# A nanobody interface with a DUF6916 domain-containing protein

The starting design is a nanobody set against the strands and adjoining loops of a DUF6916 domain-containing protein from Pseudomonadaceae. All structures and binding effects here are computed, not measured.

Target sequence: MLNLISAEHFLQLQGQVCEFAADTGETLLLRVDSVNLKPNARMPSASAETRVPFSVGLTAMQPTRFMDGSCTVELPQLGRVSQLMVLREAALDRDPTQHYFQILFN

Starting nanobody: QVQLVESGGGLVQPGGSLRLSCVDSRSLISINPTNWYRQAPGKERELVAALMKSGKTAYADSVKGRFTISRDNAKNTVYLQMRDLKPEDTAVYYCNLQLPGSDEPFPWGQGTQVTVSS

Computed backbone of the complex, before any changes:
Amino acid sequence: MLNLISAEHFLQLQGQVCEFAADTGETLLLRVDSVNLKPNARMPSASAETRVPFSVGLTAMQPTRFMDGSCTVELPQLGRVSQLMVLREAALDRDPTQHYFQILFN
Amino acid sequence: QVQLVESGGGLVQPGGSLRLSCVDSRSLISINPTNWYRQAPGKERELVAALMKSGKTAYADSVKGRFTISRDNAKNTVYLQMRDLKPEDTAVYYCNLQLPGSDEPFPWGQGTQVTVSS
């Protein structure tokens, strides 16, 4: 299932809020803010047929103490997808009152 | 062809209220996540409110406590109730949803203009 996920599944969700269910039972409402293709992050041995690495940037719609963990979300065409590692990330130059997360796909 | 129609905008004074409606002709709102967005002149379209399939709601910080999103399944309508309107809320408001099983973005409607001015 996870190897079937592509950047296109998240691009069509860009700007929308998705409900992520953490394995702990906590629910996160995260807006999909960005989908960043990372073709230069391919392994040296990877073939051209492998998935292009990408990241998904997410912003929490409410304050949360969630740091990182395995989550389930509903994706277009794929339905419920489990075991997505959702990781908190630093705000950097963004609004520091917001809580940011990412998912990495390699 | 499914289309969403936004209505209920208008000119209102600061502190006033409006209720926007988002209607679809095919009853898709009752079973799909539906969001409200707005776009002010010269700015990017931004999320205002979201209504999840589960019934949970989320709001942009700028509107929390003033705006309420809700759904009336009998009327195939999603509402955005706006209270305590401010000049900063002036924008064209749009609703949109994601159809299950589609990899195409749902088409944007015409939107409804909200103008907050004395």
């Amino acid at each position: 299932m996870l190897n079937l996920i592509s950047a296109e599944h998240f691009l069509q969700l860009q700007g929308q809020v998705c409900e992520f269910a953490a394995d702990t039972g906590e629910t996160l409402l995260l807006r999909v803010d960005s989908v960043n293709l990372k073709p230069n992050a391919r392994m040296p041995s990877a073939s051209a047929e492998t998935r292009v690495p990408f990241s998904v940037g997410l912003t929490a719609m409410q304050p949360t103490r969630f740091m990182d963990g395995s989550c389930t979300v509903e994706l277009p065409q794929l339905g419920r997808v489990s075991q997505l590692m959702v990781l908190r990330e630093a705000a950097l130059d963004r609004d520091p009152t917001q809580h940011y997360f990412q998912i990495l796909f390699n | 062809q499914v289309q969403l129609v936004e209505s209920g905008g208008g000119l209102v004074q600061p502190g006033g209220s409006l209720r926007l409606s988002c209607v679809d002709s095919r009853s898709l709102i009752s079973i799909n996540p539906t969001n409200w967005y707005r776009q002010a002149p010269g700015k990017e379209r931004e999320l205002v409110a979201a209504l999840m399939k589960s019934g949970k709601t989320a709001y942009a910080d700028s509107v929390k406590g003033r705006f309420t999103i809700s759904r009336d399944n009998a009327k195939n309508t999603v509402y955005l109730q706006m209270r305590d309107l401010k000049p900063e809320d002036t924008a064209v408001y749009y609703c949109n949803l994601q159809l299950p099983g589609s990899d195409e973005p749902f088409p944007w409607g015409q939107g409804t203009q909200v103008t907050v001015s004395s």

Numbering is sequential along each chain and follows no antibody scheme. In CDR2, Ala50 and Met52 cover target Val17, Ser54 hydrogen-bonds to target Glu19, Lys56 lies along target Glu19, Thr27 and Leu29, and Ala58 meets target Met61. Framework residues Asp61 and Lys64 hydrogen-bond to the target's Gln98 and Met61 backbone, respectively. The binder's own Gln98, in CDR3, hydrogen-bonds to target Gln16.

Each candidate carries substitutions in the parent sequence, the best nanobody so far.

## CDR3 and CDR2

G101Y replaces a CDR3 glycine that grazes target Gln77. The variant is predicted to be a better binder and becomes the parent sequence. Tyr101 only brushes target Glu74 and Gln77, so the gain may owe more to reduced loop flexibility than to contact.

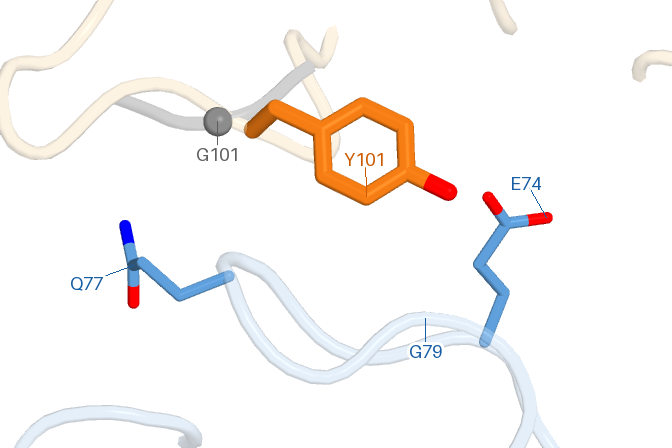
G101Y near target Glu74, Gln77 and Gly79, with the old side chain gray, the new one orange and target residues blue. Each close-up shows one of several predicted models, with close polar atoms joined by dashes; the text goes by what most predictions agree on, which may be fewer bonds.

S54G removes the CDR2 hydroxyl that bonds to target Glu19. With it gone, the binder is predicted to hold the target far less firmly, and the candidate is dropped. No reliable pose emerges, suggesting that the bond helps anchor CDR2.

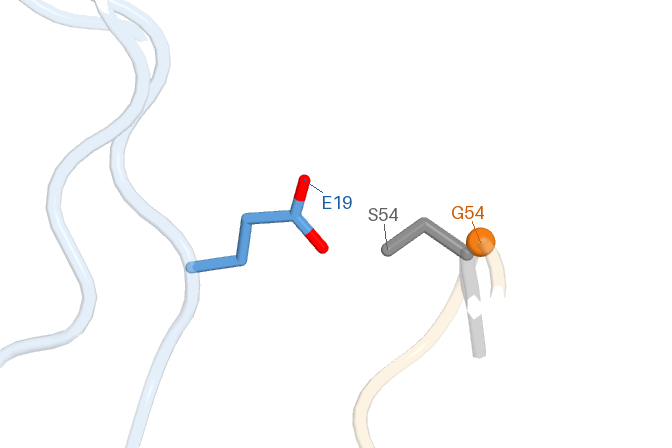
S54G laid onto the parent's pose, beside target Glu19.

Q98L replaces the binder glutamine that now rests against target Gln16 and hydrogen-bonds to the target Val17 backbone. It greatly weakens predicted binding and is not kept. Leu98 reaches target Leu13, but a nonpolar contact apparently cannot replace the amide's bond.

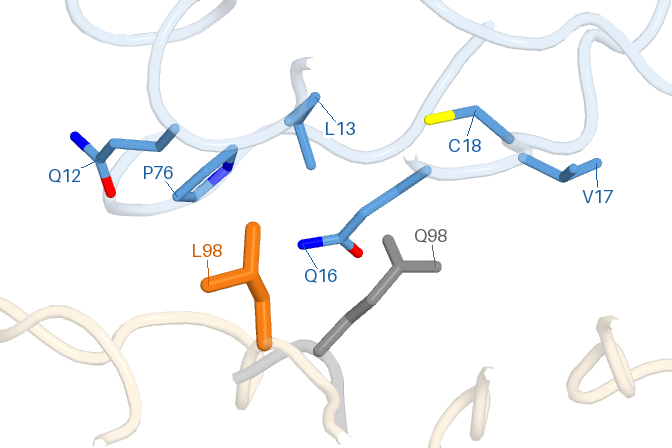
Q98L among target Gln12, Leu13, Gln16, Val17, Cys18 and Pro76.

Q98F+Y101G+D103G changes that same glutamine, the lightly engaged Tyr101, and Asp103, which hydrogen-bonds to target Gln77. This candidate is modelled as a far worse binder than the parent sequence, which stands. Its placement is uncertain. Lost polar bonds and a looser CDR3 could both contribute.

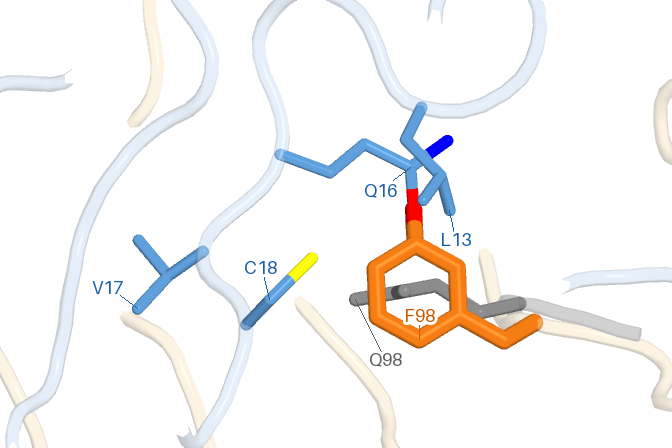
Q98F with target Leu13, Gln16, Val17 and Cys18.

## CDR1 and CDR3

N35F replaces a CDR1 asparagine that scarcely reaches target Gln16. With N35F, the binder is expected to hold the target more firmly, and the substitution is retained. Phe35 lies against target Gln16 and Val17, while framework Tyr37 gains a hydrogen bond to the target Gly15 backbone and framework Leu47 meets target Arg31. The ring probably fills a gap and helps seat the framework.

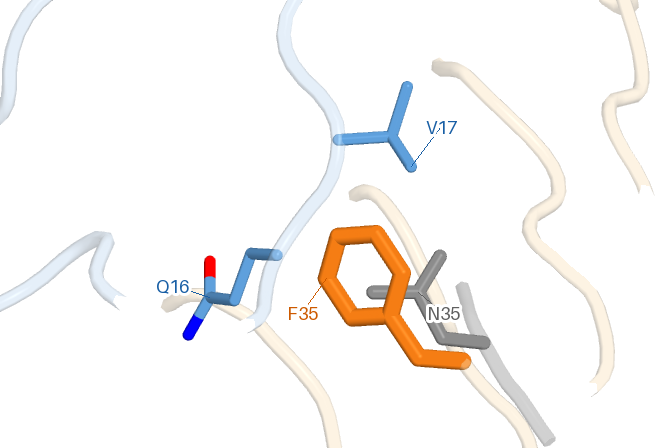
N35F beside target Gln16 and Val17.

P100L alters a CDR3 proline whose backbone bonds to that of target Gln77. It strengthens computed binding and is carried forward. Leu100 keeps the bond and adds packing against target Glu74 and Pro76, plausibly through its longer nonpolar reach. Hydrogen bonds also form from binder Gln98 to the target Val17 backbone and from binder Tyr101 to target Glu74.

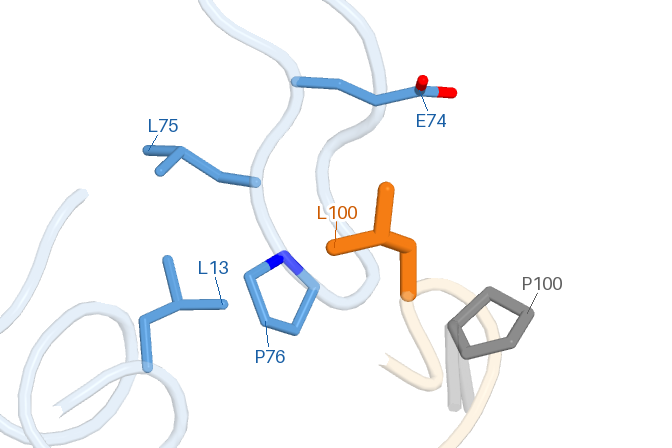
P100L with target Leu13, Glu74, Leu75 and Pro76.

F35D+L100I+Y101R replaces the ring on target Gln16 and Val17, the leucine on target Glu74 and Pro76, and the tyrosine bonded to target Glu74. The variant is a worse binder in the prediction and is set aside. Asp35 has no stable contact, Ile100 retains only target Glu74, and Arg101 skims that residue. Binder Leu99 and Ala58 gain contacts while Tyr37 and Leu47 lose some, suggesting a shifted fit that cannot be assigned to one substitution.

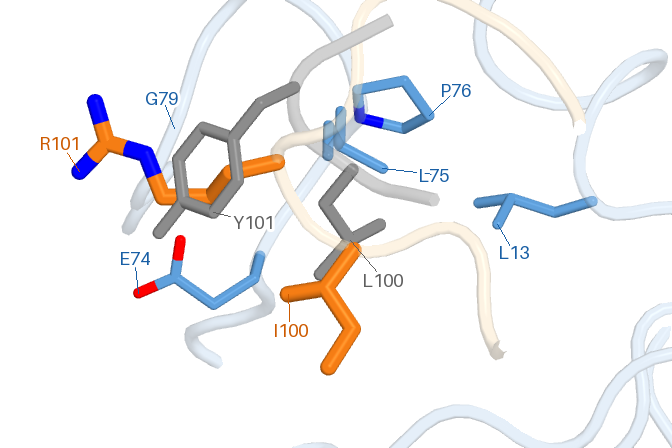
L100I+Y101R with target Leu13, Glu74, Leu75, Pro76 and Gly79.

D103N neutralizes a CDR3 aspartate that by now only grazes target Gln77. It leaves predicted binding about the same, and the parent sequence stays. Asn103 is equally peripheral, so charge here seems to matter little.

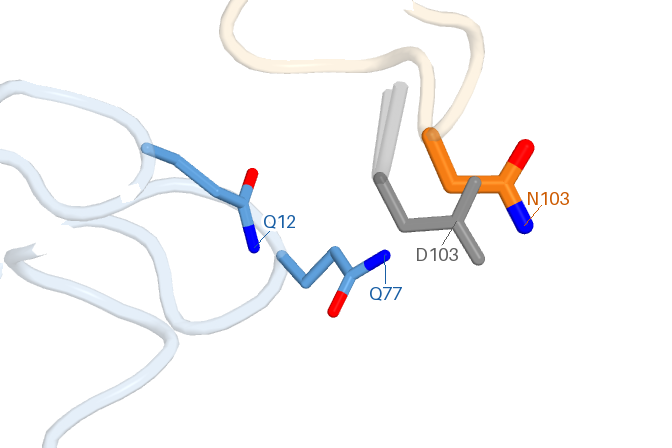
D103N near target Gln12 and Gln77.

F35Y adds a hydroxyl to the ring lying on target Gln16 and Val17. It sharply weakens modelled binding and is rejected. Tyr35 keeps that packing and hydrogen-bonds to the target Val17 backbone, but binder Gln98 loses its bond there. Binder Leu100 also leaves target Pro76, and Tyr101 loses its bond to target Glu74. The hydroxyl may compete with the glutamine and displace CDR3.

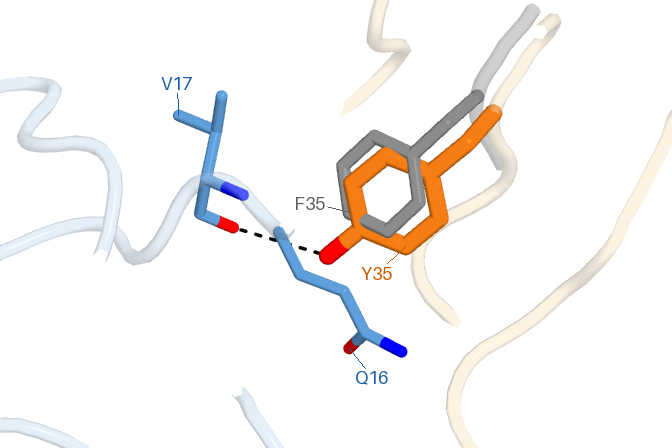
F35Y beside target Gln16 and Val17.

## Center and rim of the binding surface

S54Y puts an aromatic ring in place of the serine bonded to target Glu19. The candidate is computed to be a far worse binder and is discarded. It has no dependable pose. Taken with the glycine result, this suggests a need for a short hydrogen-bonding side chain.

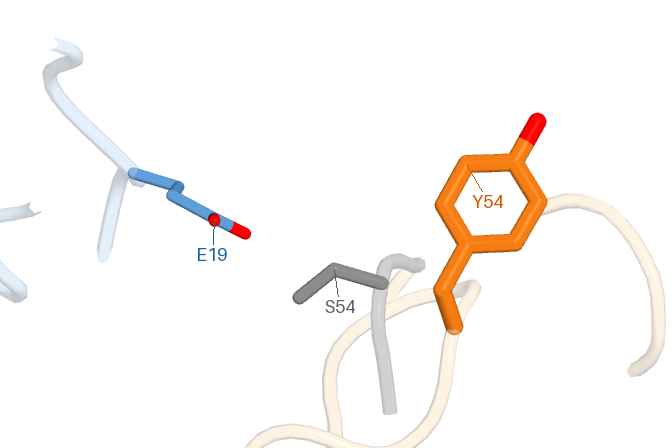
S54Y laid onto the parent's pose, beside target Glu19.

I31T+D103N+F106N changes Ile31 in CDR1 and Phe106 in CDR3, neither in lasting contact, along with Asp103 at the edge of target Gln77. With these substitutions, the binder is predicted to hold the target more firmly, and all enter the parent sequence. The contacts are unchanged and do not explain the gain. D103N alone was neutral, which points to the other substitutions or to the combination.

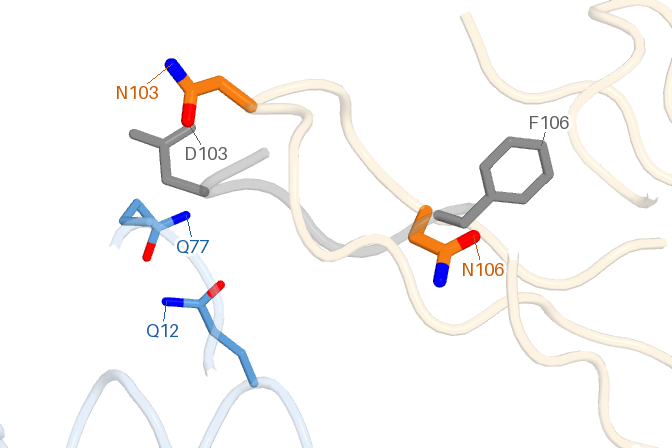
D103N+F106N with target Gln12 and Gln77.

Q98L recurs in this background, where the glutamine contacts target Leu13 and hydrogen-bonds to target Gln16 and the Val17 backbone. It greatly weakens predicted binding and is not adopted. The complex cannot be placed reliably, consistent with the amide acting as an anchor.

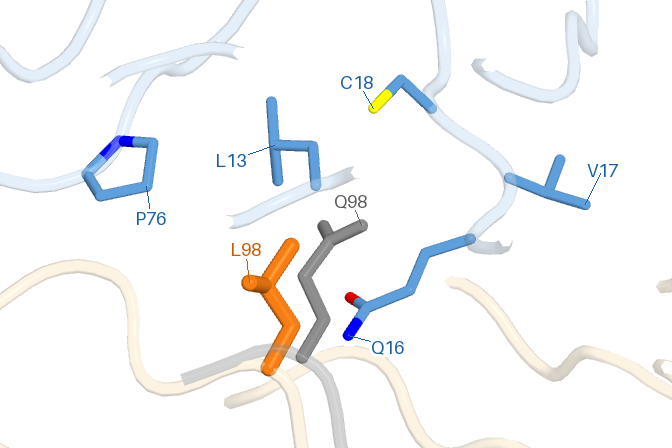
Q98L among target Leu13, Gln16, Val17, Cys18 and Pro76.

T57E+L97K+Y101E puts charges at Thr57 and Leu97, which brush target Leu29 and Gln16 respectively, and at Tyr101, bonded to target Glu74. The variant is expected to be about as good a binder as the parent sequence, which remains. Glu57 and Lys97 keep their faint contacts and Glu101 makes no persistent one, suggesting tolerant rim positions, although opposing effects could cancel.

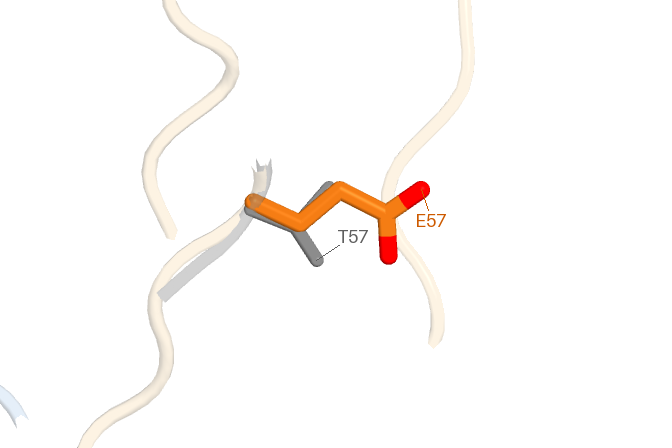
T57E, with no target residue close enough to draw.

Y101H exchanges the tyrosine bonded to target Glu74 for a smaller ring. With Y101H, the modelled binder holds the target about as firmly, and tyrosine is kept. His101 merely skims target Glu74, so that hydrogen bond appears dispensable.

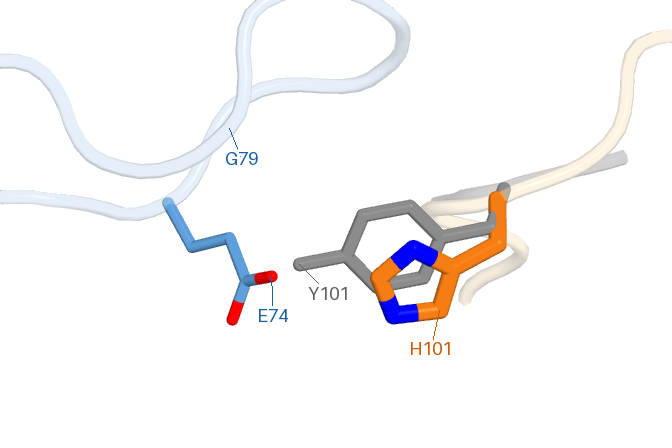
Y101H near target Glu74 and Gly79.

F35D, now alone, puts a carboxylate in place of the ring on target Gln16 and Val17. It severely weakens computed binding and is dropped. Asp35 hardly reaches target Gln16, and the framework loses target Gly15 and Arg31. New contacts from binder Met52 and Leu99 apparently cannot offset the missing nonpolar surface.

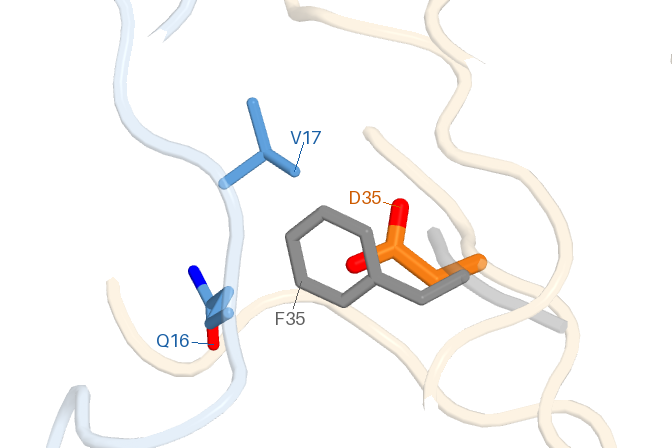
F35D beside target Gln16 and Val17.

A50G+M52L+S102N alters Ala50 on target Val17, Met52 across target Val17, Cys18 and Leu29, and Ser102 at the fringe of target Gln77. The candidate is predicted to be a far worse binder, and the parent sequence stands. No trustworthy pose results. Disrupted packing around target Val17 is a plausible cause, but no substitution is tested separately.

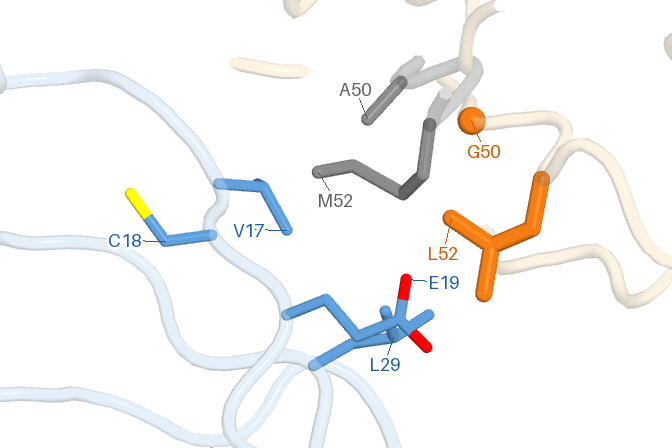
A50G+M52L with target Val17, Cys18, Glu19 and Leu29.

F35W enlarges the ring that covers target Gln16 and Val17. With F35W, the binder is expected to hold the target far less firmly, so phenylalanine stays. Trp35 retains only target Gln16, and packing is lost at target Gly15, Arg31 and Leu13. The indole is probably too bulky to let its neighbors settle.

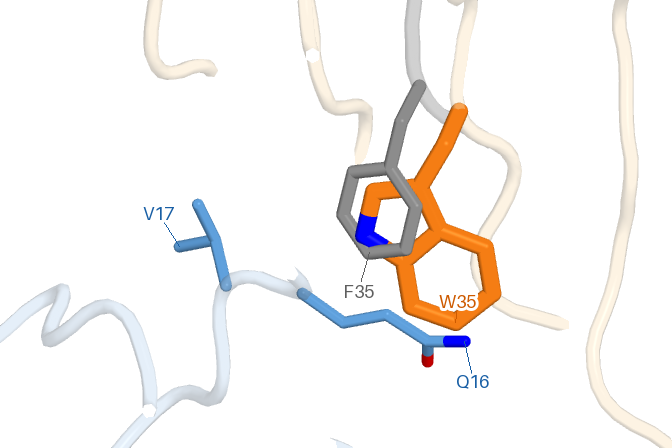
F35W beside target Gln16 and Val17.

## The whole interface

The best design carries I31T+N35F+P100L+G101Y+D103N+F106N. It is predicted to bind far better than the starting nanobody, and its interface is modelled with confidence.

Final nanobody: QVQLVESGGGLVQPGGSLRLSCVDSRSLISTNPTFWYRQAPGKERELVAALMKSGKTAYADSVKGRFTISRDNAKNTVYLQMRDLKPEDTAVYYCNLQLLYSNEPNPWGQGTQVTVSS

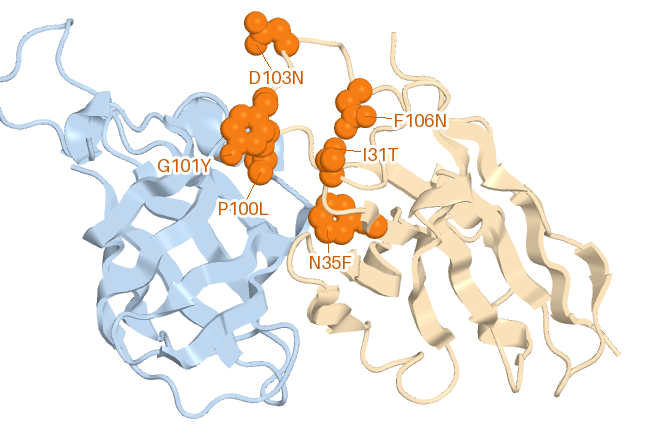
The final complex, with the target pale blue, the binder pale orange and side chains that differ from the start as orange spheres.

The predictions favor a close fit along the target strand from Gly15 to Glu19. At binder position 35 they prefer phenylalanine to asparagine, and strongly prefer it to aspartate, tyrosine or tryptophan. They favor glutamine at binder position 98, bonding to target Gln16 and the Val17 backbone, and serine at position 54, bonding to target Glu19. Leucine at position 100 adds useful packing on target Glu74 and Pro76, and the nonpolar binder residues Ala50 and Met52 seem worth preserving, though that evidence comes from a combined change.

The binder's rim is more permissive: position 101 accepts tyrosine or histidine, and position 103 aspartate or asparagine. The changes to avoid, by these predictions, are those that remove the polar anchors at positions 54 and 98 or alter the size or polarity of the ring at position 35, even when they offer a new contact.